The surface in question belongs to a DUF3024 domain-containing protein from Betaproteobacteria. It runs from a largely hydrophobic N-terminal helix, through a proline-containing loop, to an arginine-rich helix and its neighbours in the fold. The binder is a helical miniprotein of 92 residues.

Target: MAVARLPSLLKPANPLVSERELTRRRIARALGERKRYRYVKPAVTTTEEGWLITSPCCSRNVDPDGGVIDIARLSRHEGEWSLLARDASRSGWLIHATATRLEALLKILCEDEERVFWP

Starting binder: NKLKELLKKLISALELYLAASKGEKKKYRKELKKIVKEMWKFYFESEGIPYTEDLVDDLVFDWFEEYIGDDGEDDSLTREYLKRVKKFYKEQ

Here is the predicted structure of the unmutated complex.
Amino acid sequence: MAVARLPSLLKPANPLVSERELTRRRIARALGERKRYRYVKPAVTTTEEGWLITSPCCSRNVDPDGGVIDIARLSRHEGEWSLLARDASRSGWLIHATATRLEALLKILCEDEERVFWP
Amino acid sequence: NKLKELLKKLISALELYLAASKGEKKKYRKELKKIVKEMWKFYFESEGIPYTEDLVDDLVFDWFEEYIGDDGEDDSLTREYLKRVKKFYKEQ
């Protein structure tokens, strides 16, 4: 009885936020907590195939009008997460890492030890 | 009992979070994350409901968005939530 009522205490008052929106919020929160690359102001958007992380481009060399660049994509297929990086030609996406838990990929993205994501 | 123990941990951690300076709230936020995650796992295991770590992470994140929000902005919702937790604890 008492344990069965625990969700009434732990669940939010508005339970109808979609799982895709919850994931978007998790990604955005993790990016906001990153210690590196703080000069970038990323945005996270939900797409048909997952989530897209973008940044306003501050360099006129990349976009003279200050456009938006792609940083990373996250997707989930059959219980596995994929973190995708932009290829060098910017023509497509390359799988950078996979994991069973999103948190592992968010750590990789935020730390970017290989310097493949952040401008 | 395990439920009462977890509720006492949650109450303590919420009180410390609310009393903490803005710069100190981050460490209590980590402690709250651990406790709420443990409470969800305890619920699922006690009820025989299978779960994944990602499900628990989603539920914990949603809890933070609803009841904690950003550190040091507005604690009023967190204080109201603490009252609910204390009431729930007394009823156990």
């Amino acid at each position: 009885m008492a344990v069965a009522r625990l969700p009434s205490l732990l669940k939010p008052a508005n339970p109808l936020v979609s799982e895709r929106e919850l994931t978007r919020r998790r990604i955005a929160r993790a990016l906001g907590e990153r210690k590196r690359y703080r000069y970038v102001k990323p945005a996270v958007t939900t797409t048909e195939e997952g989530w897209l992380i973008t940044s306003p481009c501050c360099s006129r060399n990349v976009d003279p009008d200050g456009g938006v660049i792609d940083i990373a994509r996250l997707s989930r297929h059959e219980g596995e997460w994929s973190l995708l990086a932009r290829d060098a030609s910017r023509s497509g996406w390359l799988i950078h890492a996979t994991a069973t838990r999103l948190e592992a990929l968010l750590k990789i993205l935020c730390e970017d030890e290989e310097r493949v994501f952040w401008p | 009992n395990k439920l009462k123990e977890l509720l006492k941990k949650l109450i303590s951690a919420l009180e410390l979070y609310l009393a903490a300076s803005k710069g100190e709230k981050k460490k209590y936020r980590k402690e709250l994350k651990k406790i709420v995650k443990e409470m969800w796992k305890f619920y699922f295991e006690s009820e025989g409901i299978p779960y994944t770590e990602d499900l628990v992470d989603d539920l914990v994140f949603d809890w933070f968005e609803e009841y904690i929000g950003d550190d040091g902005e507005d604690d009023s919702l967190t204080r109201e939530y603490l009252k609910r937790v204390k009431k729930f604890y007394k009823e156990q």

Nothing here is measured: the structures are computed, and each mutation's effect is inferred from the predicted interface. Every design is built on and compared with the parent sequence, the best one so far. Mutated residues always belong to the binder.

## Design 1: N1S

N1 sits at the tip of the starting binder, which has no reliable placement on the target. Swapping in N1S is predicted to leave an equally good binder. The placement remains uncertain, so there are no contacts to interpret, and the mutation is dropped.

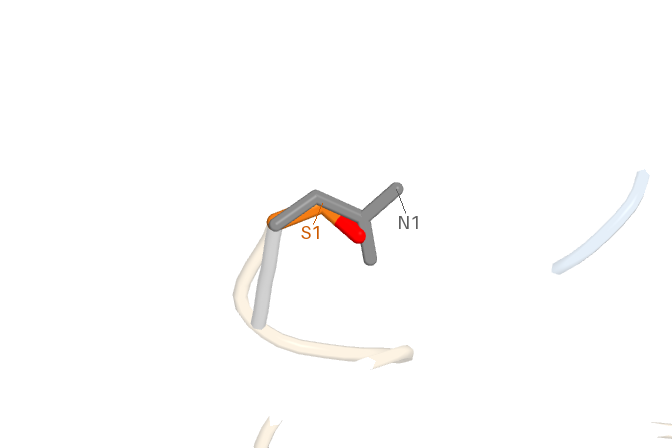
N1S, with the old side chain gray and the new one orange; target residues, blue in other close-ups, are too distant to appear. These views use one predicted model apiece and draw its polar contacts as dashes; the text counts only contacts that most of the models share.

## Design 2: V36L, S46T, D70E

V36 and S46 lie in helix 2 and D70 in a loop, none with an assignable partner. For V36L, S46T and D70E together, the prediction is essentially no change from the parent sequence. These conservative mutations leave the docking unresolved and are not kept.

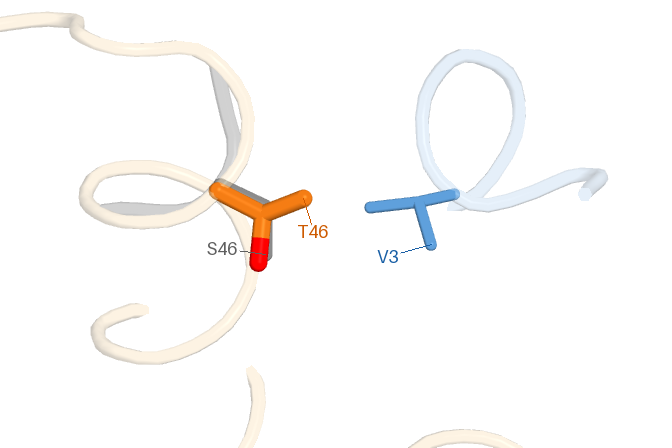
S46T near target V3, with the old binder laid onto the new pose.

## Design 3: E66Y

E66, in helix 3, likewise has no defined contacts. The E66Y variant is predicted to bind more avidly than the parent sequence, and replaces it. The binder now settles into position, with Y66 against target P12, A13, N14 and V17 and hydrogen-bonded to the N14 backbone. An aromatic ring probably suits this uncharged stretch better than a carboxylate, which is costly to bury.

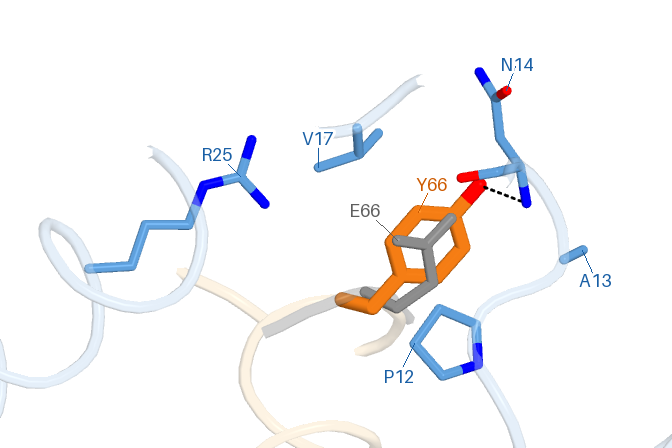
E66Y with target P12, A13, N14, V17 and R25, the old binder laid onto the new pose.

## Design 4: L7M, D62L, F88N

L7 in helix 1 grazes target L9, D62 in helix 3 grazes target P12, and F88 in helix 4 covers target R5, L6 and L9. The modelled complex bearing L7M, D62L and F88N is about as tight as before, so the parent sequence stays. L62 lies against target P12 and L22, while M7 and N88 meet target M1. Gains and losses may cancel, but they cannot be separated here.

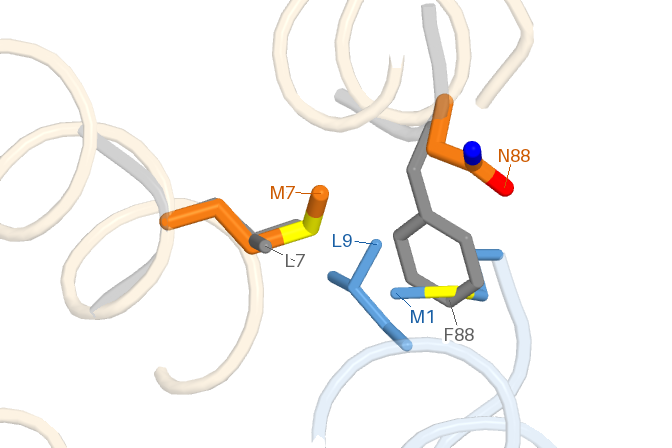
F88N and L7M with target M1 and L9, the old binder laid onto the new pose.

## Design 5: D58T

D58, in helix 3, forms a salt bridge with target R26. D58T leaves a much stronger predicted binder and is carried forward. T58 hydrogen-bonds to the same arginine, which gains a salt bridge with binder D54, and binder E53 comes against target R101. Removing one charge from a crowded acidic stretch may let the remaining carboxylates pair more favorably.

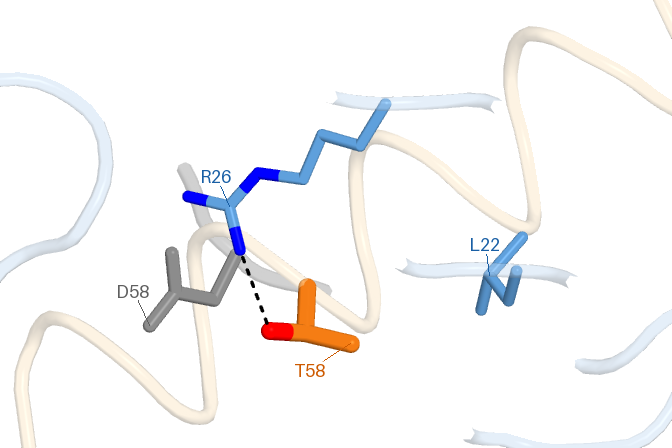
D58T beside target L22 and R26.

## Design 6: M39L

M39, in helix 2, rests on target L10. With M39L present, the binder's hold is expected to stay about the same. Leucine keeps that contact and also reaches target L6, suggesting that either hydrophobic side chain serves. The parent sequence retains methionine.

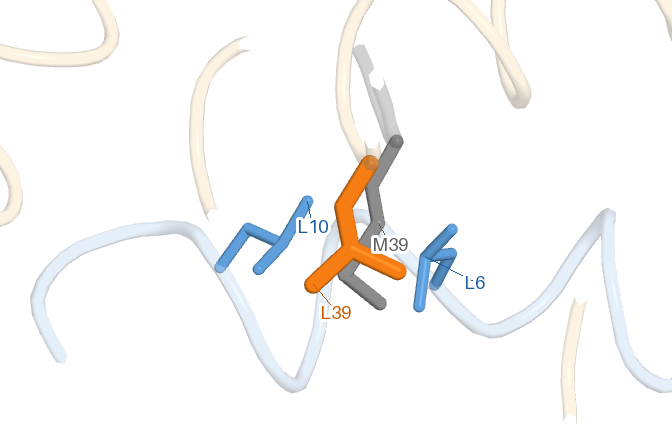
M39L beside target L6 and L10.

## Design 7: F42N, D57M, Y66A

F42 in helix 2 touches target V3. In helix 3, D57 pairs with target R26 and R101 near the like-charged E103, and Y66 covers target P12 and A13. Swapping in F42N, D57M and Y66A is predicted to leave a far weaker binder. It no longer docks reliably. Losing two aromatic rings and the salt bridges is a plausible cause, though no single mutation can be blamed.

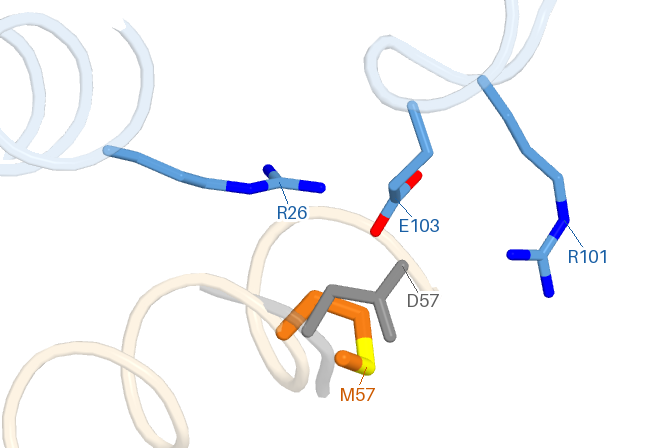
D57M with target R26, R101 and E103.

## Design 8: Y67I

Y67, in helix 3, lies against target K11 and P12 and hydrogen-bonds to the backbone of K11 and A13. For Y67I, the prediction is a large regression from the parent sequence. Isoleucine makes no consistent target contact, probably because it is too short to reach the loop and has no hydroxyl to offer it.

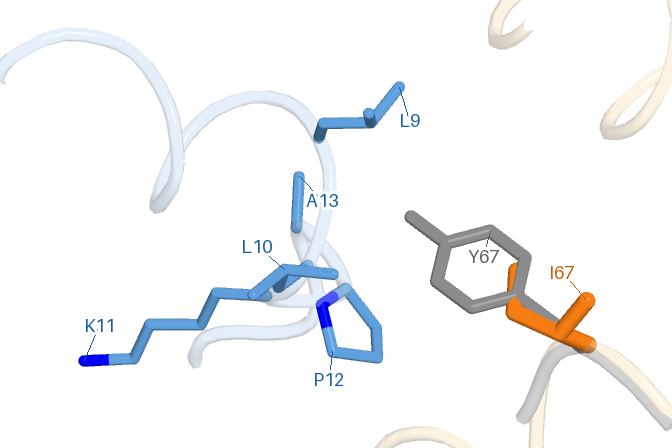
Y67I alongside target L9 through A13.

## Design 9: Y43W, T58D, D70E

Y43 in helix 2 covers target V3, A4, L6 and P7, T58 hydrogen-bonds to target R26, and D70 pairs with target R29. The Y43W, T58D and D70E variant is expected to bind far less avidly than the parent sequence. W43 loses target A4, E70 keeps its salt bridge, and D58 pairs with target R26 and R101. Undoing D58T is the natural suspect, despite those bridges, but the other mutations may contribute.

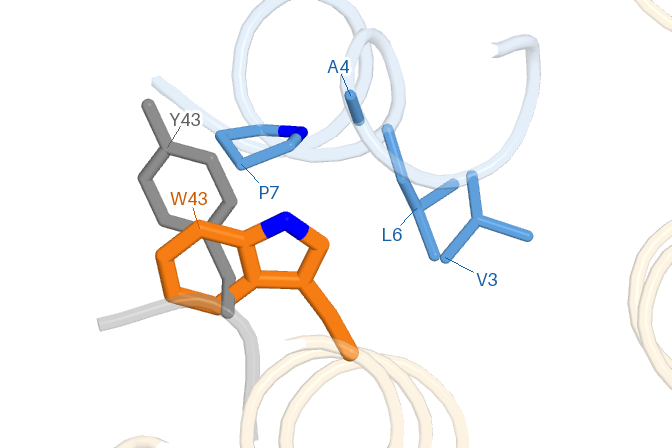
Y43W against target V3, A4, L6 and P7.

## Design 10: Y67M

The parent sequence still has Y67 bonded to the backbone of target K11 and A13. The complex bearing Y67M is predicted to be looser. Methionine only brushes target L9 through P12. Its flexible reach may explain why it costs less than isoleucine, but neither replaces the ring or its hydrogen bonds.

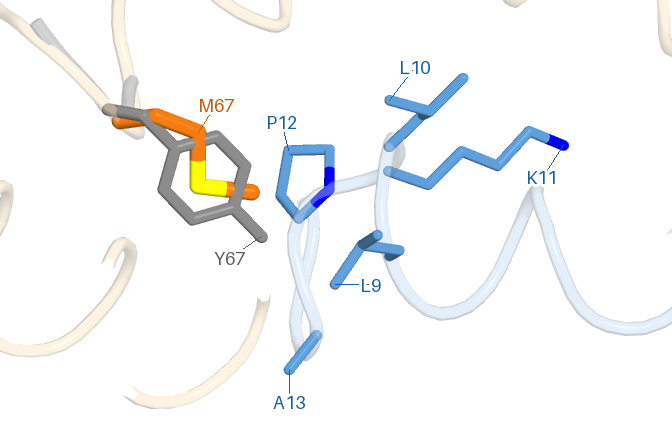
Y67M alongside target L9 through A13.

## Design 11: D62L

D62 now sits against target P12 and L22. D62L alone leaves a much weaker predicted binder, with no dependable placement on the target. The contacts do not explain this: both neighbours are nonpolar, and the same mutation was tolerated in the context of design 4.

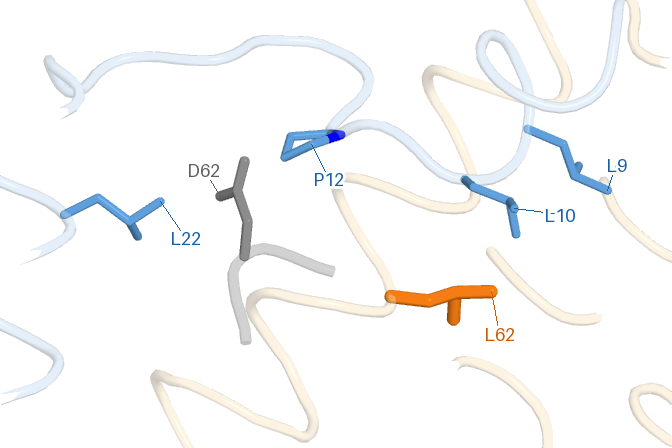
D62L with target L9, L10, P12 and L22, the variant laid onto the earlier pose.

## Design 12: D57Y, D62V, Y81F

D57 bridges target R26 and R101, and D62 touches target P12 and L22. Y81, in helix 4, rests on target L9 and hydrogen-bonds to its backbone. With D57Y, D62V and Y81F present, the binder's hold is expected to loosen greatly. Y57 lies against target R26 and E103 without salt bridges, V62 keeps the same neighbours, and F81 keeps the packing without the hydrogen bond. The lost charge pairing may matter, but it is not isolated.

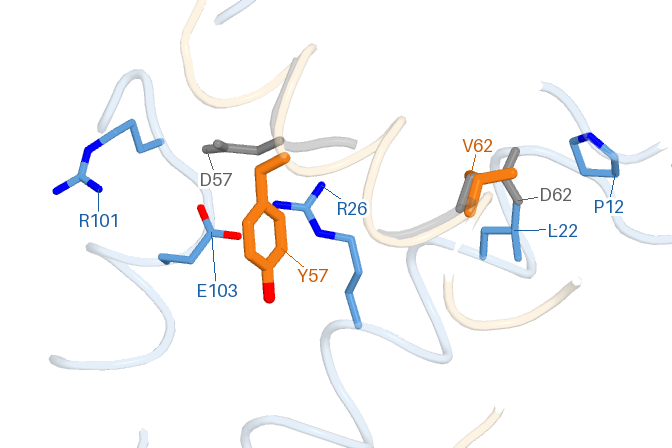
D57Y and D62V with target P12, L22, R26, R101 and E103.

## Design 13: E53T, Y67K, V85L

E53 in helix 3 touches target R101, Y67 holds the target loop, and V85 in helix 4 meets target L9. Swapping in E53T, Y67K and V85L is predicted to weaken binding severely. No reliable docking remains. Given the other replacements of Y67, its loss is probably part of the reason.

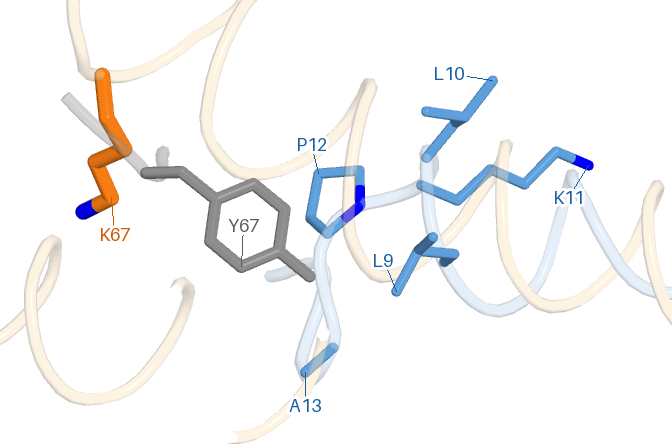
Y67K with target L9 through A13, the variant laid onto the earlier pose.

## Design 14: F61W

F61, in helix 3, nestles among target L22, R25, R26 and R29. For F61W, the computed result is a large step back from the parent sequence. Tryptophan keeps target R26 and R29 but loses L22 and R25. The larger ring probably cannot seat itself between the leucine and the aliphatic stems of the arginines.

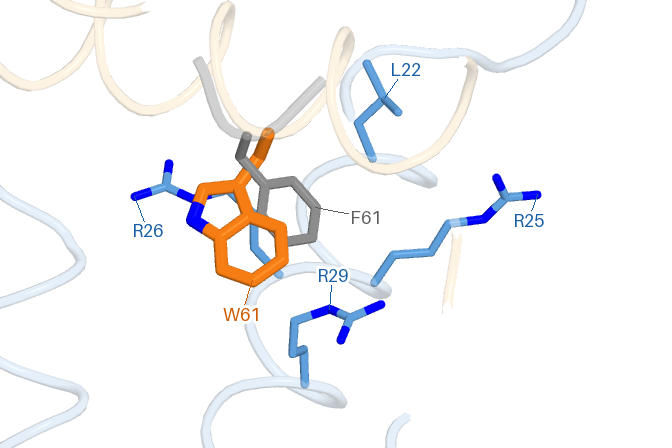
F61W among target L22, R25, R26 and R29.

## Design 15: E65S

E65, a turn further along helix 3, forms a salt bridge with target R29. The E65S variant is predicted to bind much less avidly than the parent sequence. Serine merely skims target L22, and binder D54 loses its hydrogen bonds to target W81 and the L102 backbone. The bridge may therefore help position the whole helix.

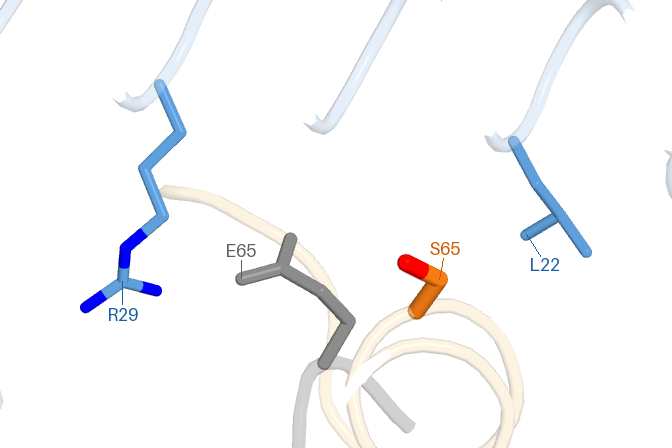
E65S with target L22 and R29.

## Design 16: F61I

F61 again starts out against target L22, R25, R26 and R29. The modelled complex bearing F61I is far looser than that of the parent sequence. Isoleucine reaches only target R26, and binder D54 loses its salt bridge to target R76. Taken with the tryptophan result, this suggests a site that selects for phenylalanine's size and flat shape.

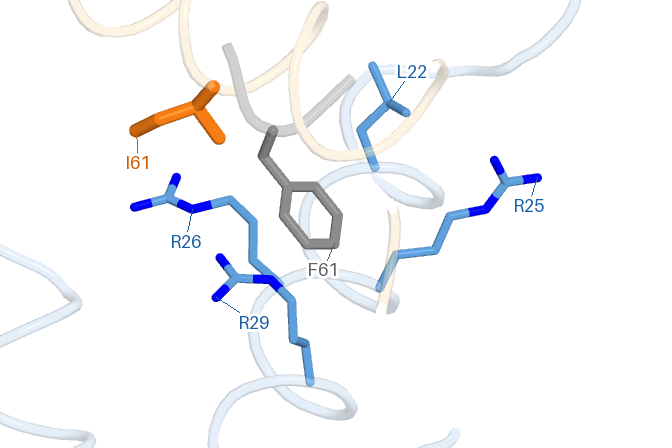
F61I among target L22, R25, R26 and R29.

## Design 17: D70L

D70, in the loop after helix 3, pairs with target R29. D70L leaves a weaker predicted binder. Leucine still touches the arginine but cannot balance its charge, which is probably what this position contributes.

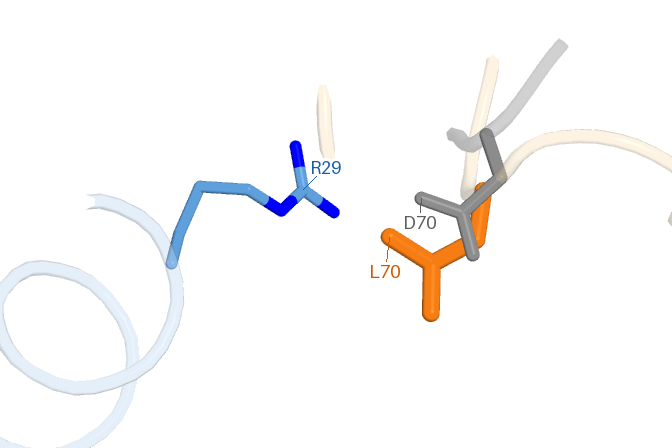
D70L beside target R29.

## Design 18: K37R, D62L, Y81F

K37 in helix 2 lies near the like-charged target R101, D62 touches target P12 and L22, and Y81 contacts target L9 and bonds to its backbone. With K37R, D62L and Y81F present, the binder's hold is expected to tighten, and all three are kept. R37 remains near target R101, L62 extends to target L16, and F81 stays on target L9, joined by binder R84. Binder Y67 gives up its packing on target K11 and its bond to A13.

Broader hydrophobic contact may account for the gain. Since D62L alone was strongly unfavorable, its effect appears to depend on one or both companions, in a way the contacts do not explain.

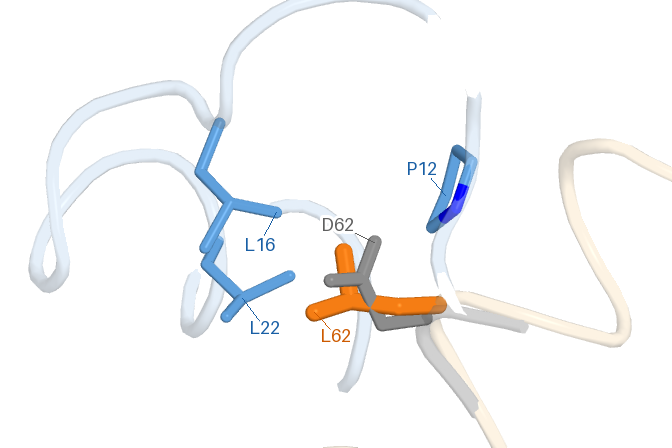
D62L against target P12, L16 and L22.

## What the target wants

The best design is design 18, which carries K37R, D58T, D62L, E66Y and Y81F. It has a confidently modelled interface and is predicted to bind far better than the start.

Final binder: NKLKELLKKLISALELYLAASKGEKKKYRKELKKIVREMWKFYFESEGIPYTEDLVDTLVFLWFEYYIGDDGEDDSLTREFLKRVKKFYKEQ

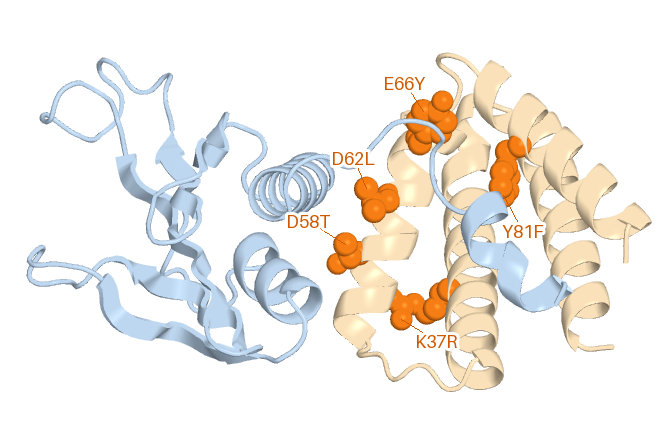
The final complex, with the target pale blue, the binder pale orange and side chains that differ from the start as orange spheres.

The predictions favor a hydrophobic cover for the target's N-terminal helix, supplied by binder L3, M39, W40, F42, Y43, F81, V85 and F88. Of these, only position 39 was varied alone, and it accepts leucine.

The clearest preferences fall on binder helix 3. Against the loop around target P12, the predictions favor tyrosines at 66 and 67. Between target L22 and the nearby arginines, they favor phenylalanine at 61. The basic surface is best met by well-placed acids: binder E65 and D70 for target R29 and, judging mainly from contacts, binder D54 for target R26 and R76 and binder D57 for target R101. Position 58 does better with a neutral threonine than with another aspartate.

The predictions argue against trading Y67 for a nonaromatic residue, resizing F61, or removing the acids that face target R29. Leucine at 62 is best avoided as a lone change, and is favored here only together with K37R and Y81F.